The target was FliT, a small, largely helical flagellar protein from Pseudomonadota, possibly represented here by just one domain.

Target sequence: MNSLELISLYENVAVITGNMLEAARSGNWELLEQLENDCSSRVQTIRESEIPFDLPADMRDKKVRIIKKILADDKEIRDITEPWMAQLSDLMKNSSTNRKLSNAYGAGSSA

Starting nanobody (VHH): QVQLQESGGGLVQAGGSLRLSCAASGRTSSIDGMGWFRQAPGTEREFVAAIILLGGSTYYADSVKGRFTISIDKAKNTVYLQMNSLKPEDTAVYYCAAIILGTNGDVYDYWGQGTQVTVSS

Here is the predicted structure of the unmutated complex.
Amino acid sequence: MNSLELISLYENVAVITGNMLEAARSGNWELLEQLENDCSSRVQTIRESEIPFDLPADMRDKKVRIIKKILADDKEIRDITEPWMAQLSDLMKNSSTNRKLSNAYGAGSSA
Amino acid sequence: QVQLQESGGGLVQAGGSLRLSCAASGRTSSIDGMGWFRQAPGTEREFVAAIILLGGSTYYADSVKGRFTISIDKAKNTVYLQMNSLKPEDTAVYYCAAIILGTNGDVYDYWGQGTQVTVSS
Repeated sequence: MNSLELISLYENVAVITGNMLEAARSGNWELLEQLENDCSSRVQTIRESEIPFDLPADMRDKKVRIIKKILADDKEIRDITEPWMAQLSDLMKNSSTNRKLSNAYGAGSSA
Repeated sequence: QVQLQESGGGLVQAGGSLRLSCAASGRTSSIDGMGWFRQAPGTEREFVAAIILLGGSTYYADSVKGRFTISIDKAKNTVYLQMNSLKPEDTAVYYCAAIILGTNGDVYDYWGQGTQVTVSS
């Protein structure tokens, strides 16, 4: 892997995590899932290709800043999504309870 | 597939300037990064400059920073390398490169044929 490939991957992941954060803030969960899949593939390529290179100092400095940004975005996304997932789980439990009650009363009222 | 065509190389005196161009054709809308590498006789190909299409971030080798500027004209799918304050050690064949990042994590490289830059003292 050459320097252009590596930096293109890092910069692309940084852009993707920013877009993921905006999707999370906007409640666009379909887009967030799509972006998570894209992000995961590119991160895997970085991990598989992280053989020591002589990177220019400019790239080494920016790599550290990019990684810090990616980690910060990831934390903020989790802070938004974990409470939302808990809330959704509660709604699904209540919906399941309502279905059981509805089935019991629904059968009696149609007949 | 991407095809790259360099132009603008030539002979220039030390302290002079040249502007290299790299026109991209083919699947150009998928290009994620473009850049320049160079190779002098008896050396390995070395990184010169890069531009990331999304966001426009630029990167430079230490040896050229402050003297060279990479830019892009997205309408023409053309990347430029403005080379100022040229030195004899900048003499090399300059290669344009383009990167496409695949959706499955694959990375695809495309290279031009190279253009000779010769800086005389």

The site lay mainly on helices, taking in the target's N-terminal stretch from N2 to V15, a patch around R42 and T45, and the segment from P56 to K62. The nanobody met it with CDR2, CDR3 and part of its framework. Residues are numbered sequentially along each chain, not by an antibody scheme. Nothing was tested at the bench: all structures and effects on binding are model predictions.

Trial 1 made the CDR3 substitution D109→A, and the modelled interaction got weaker. The aspartate had hydrogen-bonded to the target's N2 and rested against E5, despite their like charges. Alanine removed that repulsion along with the hydrogen bond, and the variant could not be placed reliably. The polar contact may have been worth more than the repulsion cost.

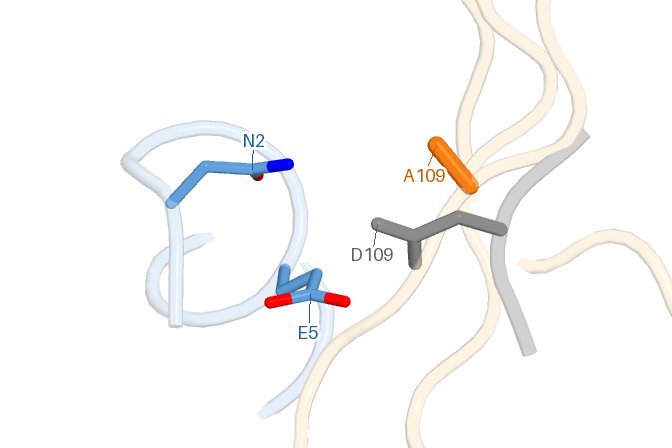
D109→A overlaid on the earlier pose near target N2 and E5, with the old side chain gray, the new one orange and target residues blue. Here and below, any dashes link polar atoms that lie close in one sampled model; only those that persist from model to model count as bonds in the text.

In trial 2, D109→Y was computed to be strongly unfavorable. No dependable pose emerged to show the ring's contacts. Like alanine, tyrosine gave up the carboxylate that had bonded to the target's N2, and its bulk may have added crowding beside E5.

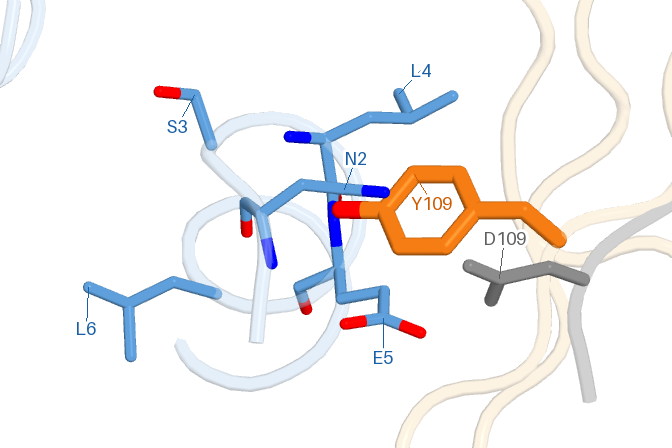
D109→Y overlaid on the earlier pose, with target residues N2 to L6.

Trial 3, I99→V in CDR3, left predicted binding about the same. Valine lay against the target's L4 and E5 just as isoleucine had, suggesting that a branched hydrophobic residue one carbon shorter was enough. With no clear gain, I99 was kept.

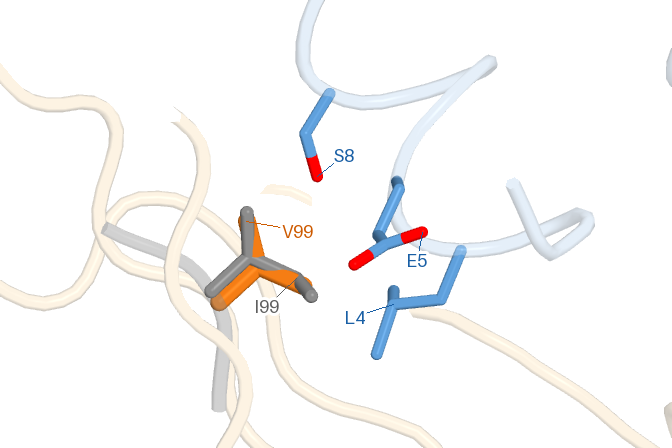
I99→V beside target L4, E5 and S8.

With T103→P, also in CDR3, trial 4 gave a much poorer predicted binder. The threonine had only grazed the target's S41, and the variant's pose was uncertain, so contacts did not explain the loss. Proline restricts the backbone and lacks an amide hydrogen, either of which could have disturbed the loop.

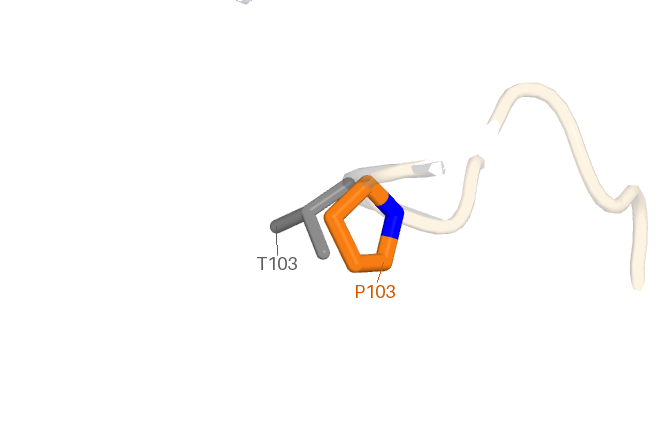
T103→P overlaid on the earlier pose, with no target residue near enough to draw.

Trial 5 introduced I99→H, and the modelled interaction became far weaker. The model could not settle on a binding mode. A flat, polar imidazole was probably ill suited to the space against the target's L4 and E5, which both isoleucine and valine had filled.

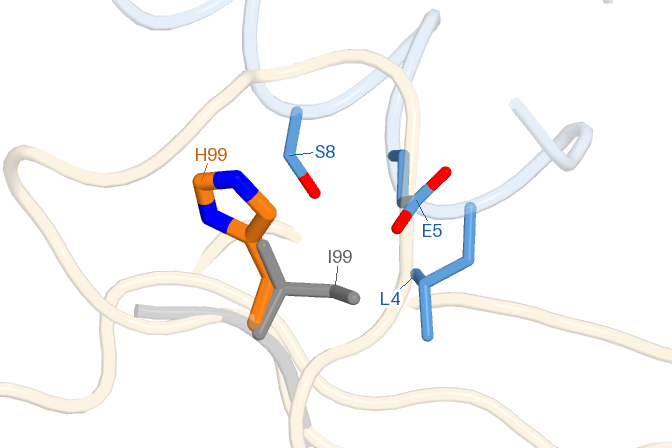
I99→H overlaid on the earlier pose near target L4, E5 and S8.

The CDR2 substitution Y59→L, in trial 6, was computed to be unfavorable. The tyrosine had lain against the target's I7, M59 and K62 while hydrogen-bonding to E11. Leucine kept hydrophobic character but had neither the broad ring nor the hydroxyl, a plausible reason why no convincing pose was found.

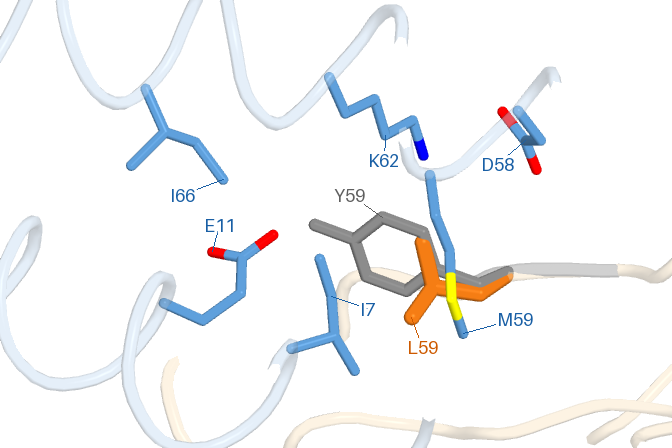
Y59→L overlaid on the earlier pose among target I7, E11, M59 and K62.

Trial 7 changed CDR3 by L101→I and produced a better predicted binder. Isoleucine touched the same target residues as leucine: S8, L9, N12 and R42. The differences appeared nearby, where the binder's I99 reached the target's S8 and the backbone of the binder's T103 gained a hydrogen bond to R42. Moving the branch closer to the backbone may have seated the loop more snugly. This became the best design so far, and later trials carried I101.

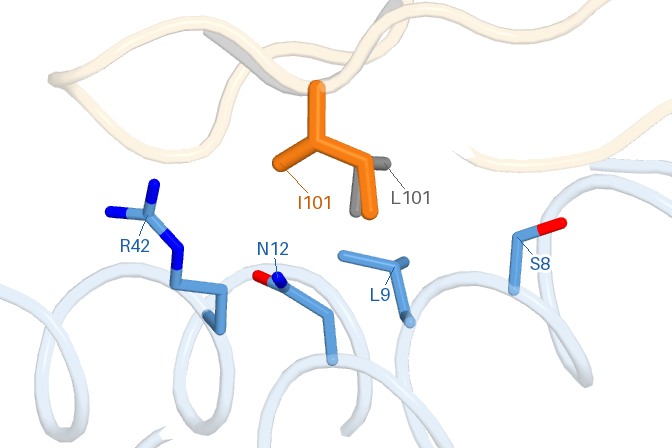
L101→I with target S8, L9, N12 and R42.

In trial 8, S57→K in CDR2 made the modelled interaction much weaker. The serine had hydrogen-bonded to the target's E11. Lysine might in principle have paired with that glutamate, but the variant had no trustworthy pose. Its length, or a positive charge brought near the target's K62 and R65, may have been the obstacle.

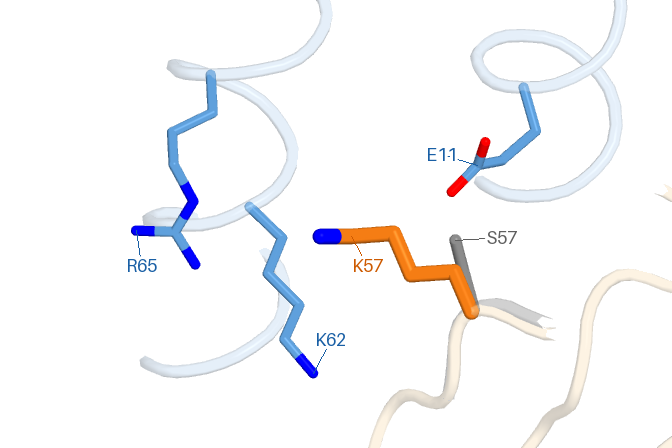
S57→K overlaid on the earlier pose near target E11, K62 and R65.

Trial 9, Y59→V, was computed to be highly unfavorable. The tyrosine's packing on the target's I7, E11, M59 and K62 and its hydrogen bond to E11 were at stake, and the valine variant could not be docked with confidence. Like leucine, valine lacked the ring and hydroxyl, and it presumably covered even less of this surface.

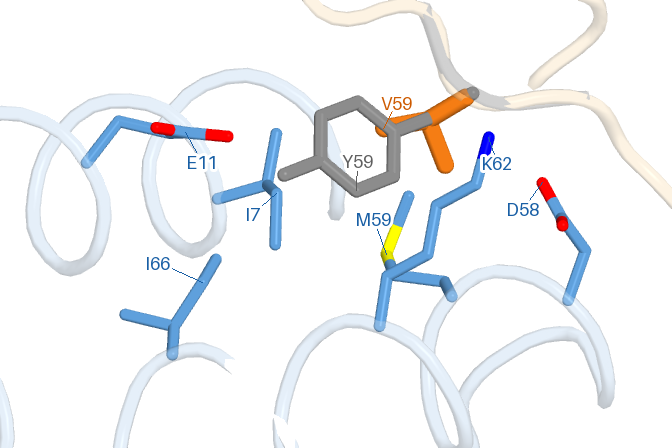
Y59→V overlaid on the earlier pose among target I7, E11, M59 and K62.

A much poorer predicted binder came from I101→R in trial 10. Isoleucine had fitted among the target's S8, L9, N12 and R42, whereas the arginine variant's placement was unresolved. A long cationic side chain next to R42 probably suited this spot far less than a compact hydrocarbon such as leucine or isoleucine.

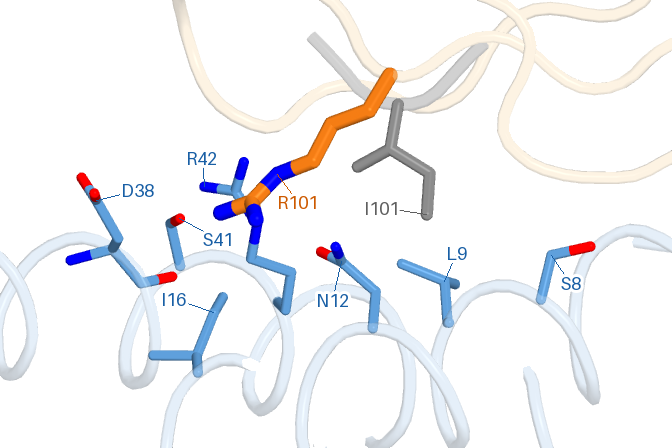
I101→R overlaid on the earlier pose, with target residues including L9, N12, D38 and R42.

Trial 11 tested T103→Q, and the modelled interaction weakened. By then the threonine was bonding to the target's R42 through its backbone, which glutamine could in principle also have done, yet the variant's pose was doubtful. Together with the proline result, this suggested that threonine helped to shape the loop.

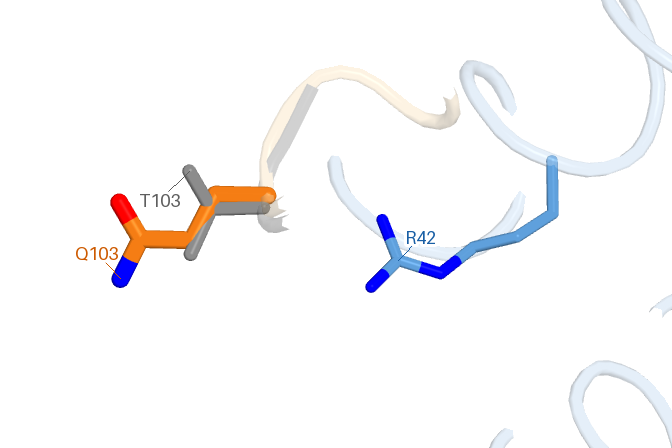
T103→Q near target R42.

For trial 12, the CDR3 substitution V107→A was computed to be very unfavorable. Valine had nestled against the target's E5 and L9. Trimming it to a methyl group probably left that surface poorly covered, though no reliable pose was available to confirm this.

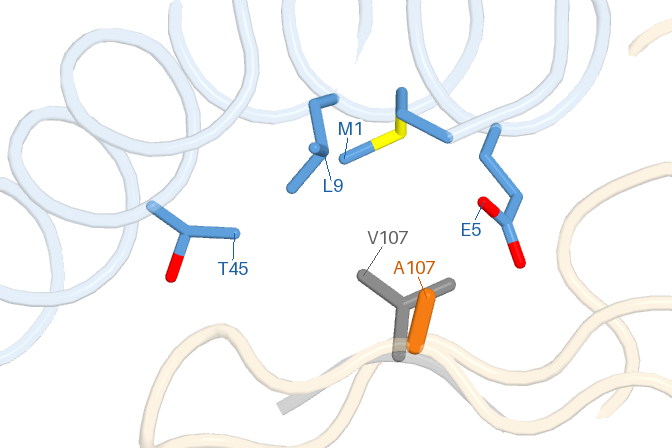
V107→A with target M1, E5, L9 and T45.

Trial 13 made V107→Y, and the result was a far poorer predicted binder. The valine's contacts with the target's E5 and L9 gave way to an uncertain binding mode. Since both a smaller and a larger residue had fared badly, the space seemed closely matched to valine.

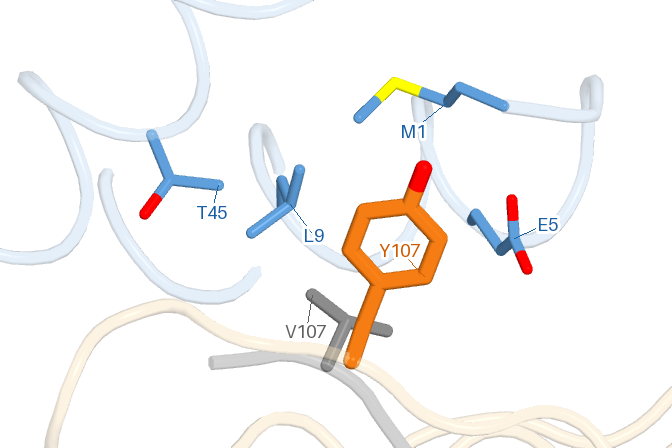
V107→Y with target M1, E5, L9 and T45.

In trial 14, A97→L at the base of CDR3 sharply weakened the modelled interaction. Alanine had only brushed the target's L4, and the leucine variant yielded no credible pose. Such slight contact explained little, but a larger side chain may have crowded L4 or the nanobody's own neighboring residues.

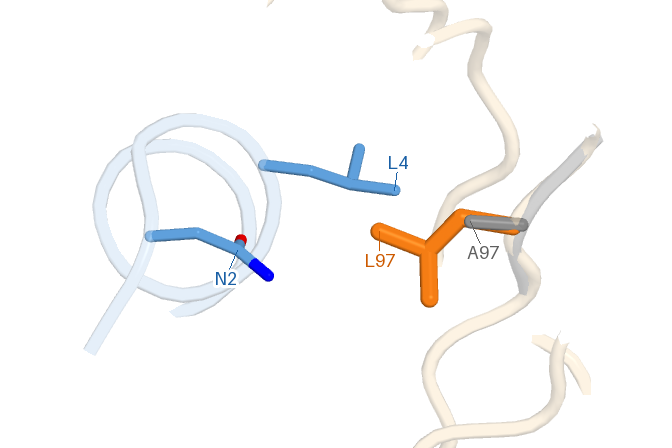
A97→L overlaid on the earlier pose near target N2 and L4.

Trial 15 brought G33→S into CDR1, which was computed to be strongly favorable. Glycine had made only glancing contact with the target's L4 and S8, while serine formed a hydrogen bond to S8. The surrounding interface shifted too: the binder's Y59 gained packing on the target's D58, its F47 lost contact with S3, and its I52 and I99 no longer packed on S8. A small hydroxyl partner apparently served the target's serine better than those hydrophobic neighbors had. The variant, carrying S33 and I101, became the best design so far.

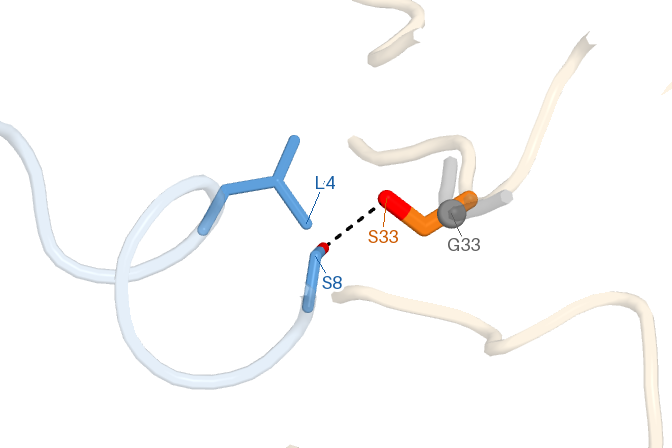
G33→S beside target L4 and S8.

With Y108→S in CDR3, trial 16 left the modelled interaction essentially unchanged. Neither side chain made lasting contact with the target, which probably explained why so large a change in size mattered so little. Y108 was retained.

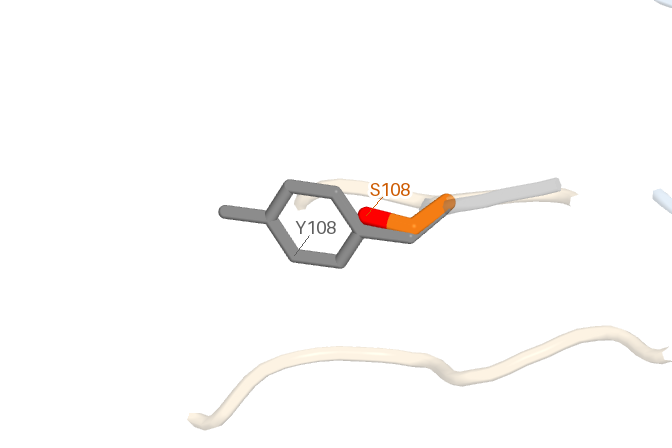
Y108→S, with no target residue near enough to draw.

Trial 17, N104→Q in CDR3, was computed to be roughly neutral. Both amides merely skimmed the target's S41 and R42, so the extra methylene found nothing new to engage. N104 stayed in place.

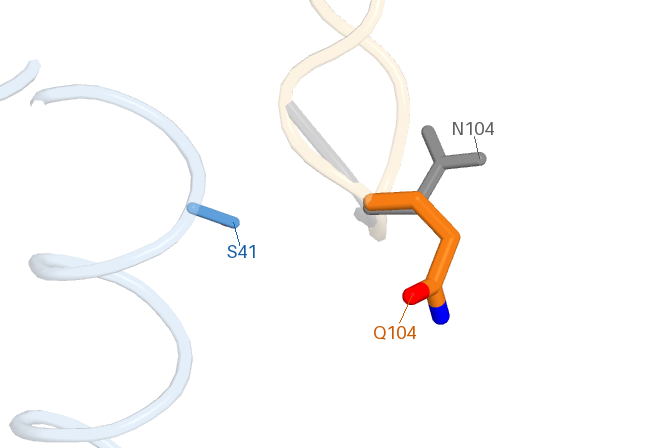
N104→Q near target S41.

Trial 18 applied I101→L, restoring the original residue alongside S33, and gave a poorer predicted binder. Leucine kept contact with the target's L9 and N12 but lost S8 and R42, and the backbone hydrogen bond from the binder's T103 to R42 disappeared. That bond had arrived with isoleucine and left with it, supporting the idea that I101 positioned the loop.

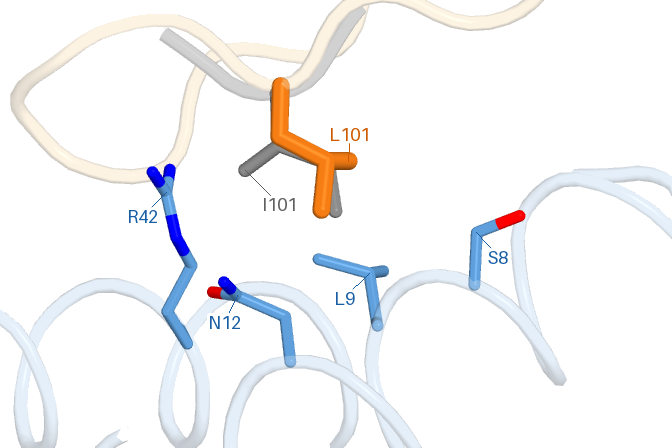
I101→L with target S8, L9, N12 and R42.

In trial 19, the CDR3 substitution G105→Y made the modelled interaction far weaker. The glycine backbone had hydrogen-bonded to the target's T45. Tyrosine instead bonded to D38 and leaned on D38, S41 and R42, but the T45 bond was lost, as was the one between the binder's T103 and R42. The new side-chain contacts seemingly could not repay the loss of a backbone arrangement that glycine had allowed.

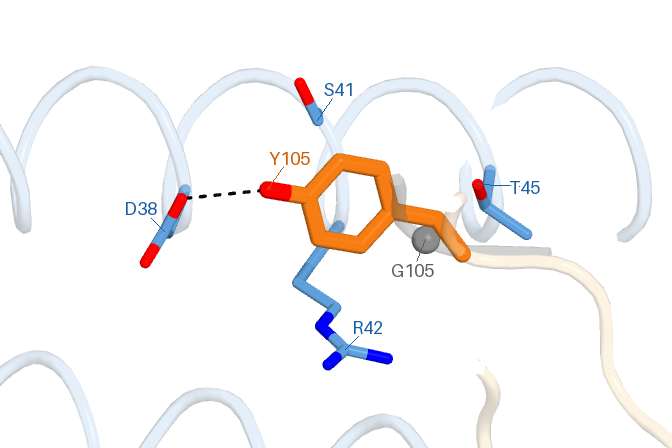
G105→Y with target D38, S41, R42 and T45.

The best design overall was that of trial 15, combining L101→I and G33→S. It was a much better predicted binder than the starting nanobody, although its modelled interface was only moderately confident.

Final sequence: QVQLQESGGGLVQAGGSLRLSCAASGRTSSIDSMGWFRQAPGTEREFVAAIILLGGSTYYADSVKGRFTISIDKAKNTVYLQMNSLKPEDTAVYYCAAIIIGTNGDVYDYWGQGTQVTVSS

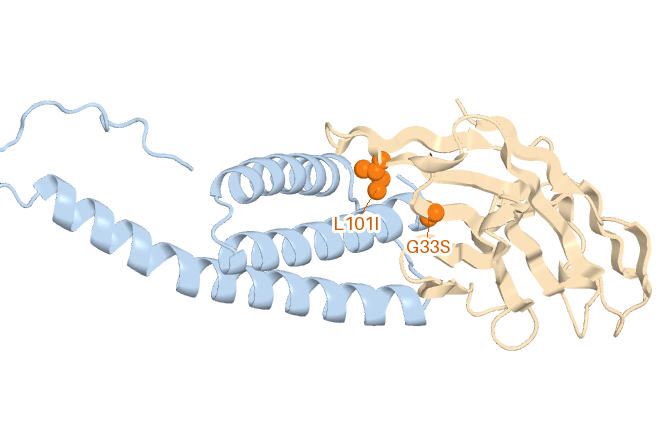
The final complex, with the target pale blue, the binder pale orange and the side chains that differ from the start as orange spheres.

The predictions favored a binder that met the target's N-terminal helix with small, closely fitted side chains. That meant serine at binder position 33 to hydrogen-bond to S8, isoleucine or valine at 99 against L4 and E5, isoleucine at 101 among S8, L9, N12 and R42, and valine at 107 against E5 and L9. They also favored keeping the binder's T103 and G105, whose backbones, with that of G102, held the target's R42 and T45.

In CDR2, the preferred residues were tyrosine at 59, spanning the target's I7, D58, M59 and K62 and bonding to E11, and serine at 57, whose partner in the final model was K62 rather than E11. The framework added packing from F37 and F47 and a salt bridge from K65 to the target's D58, though no trial tested these. The binder's D109 was favored over alanine and tyrosine despite lying near E5, even though the final model no longer showed its bond to N2.

The changes to avoid, by these predictions, were long positive side chains at binder positions 57 and 101, added bulk at 97, 105, 107 and 109, histidine at 99, proline or glutamine at 103, and smaller residues at 59 and 107. Positions 104 and 108, which made little or no contact with the target, each tolerated the substitution tried.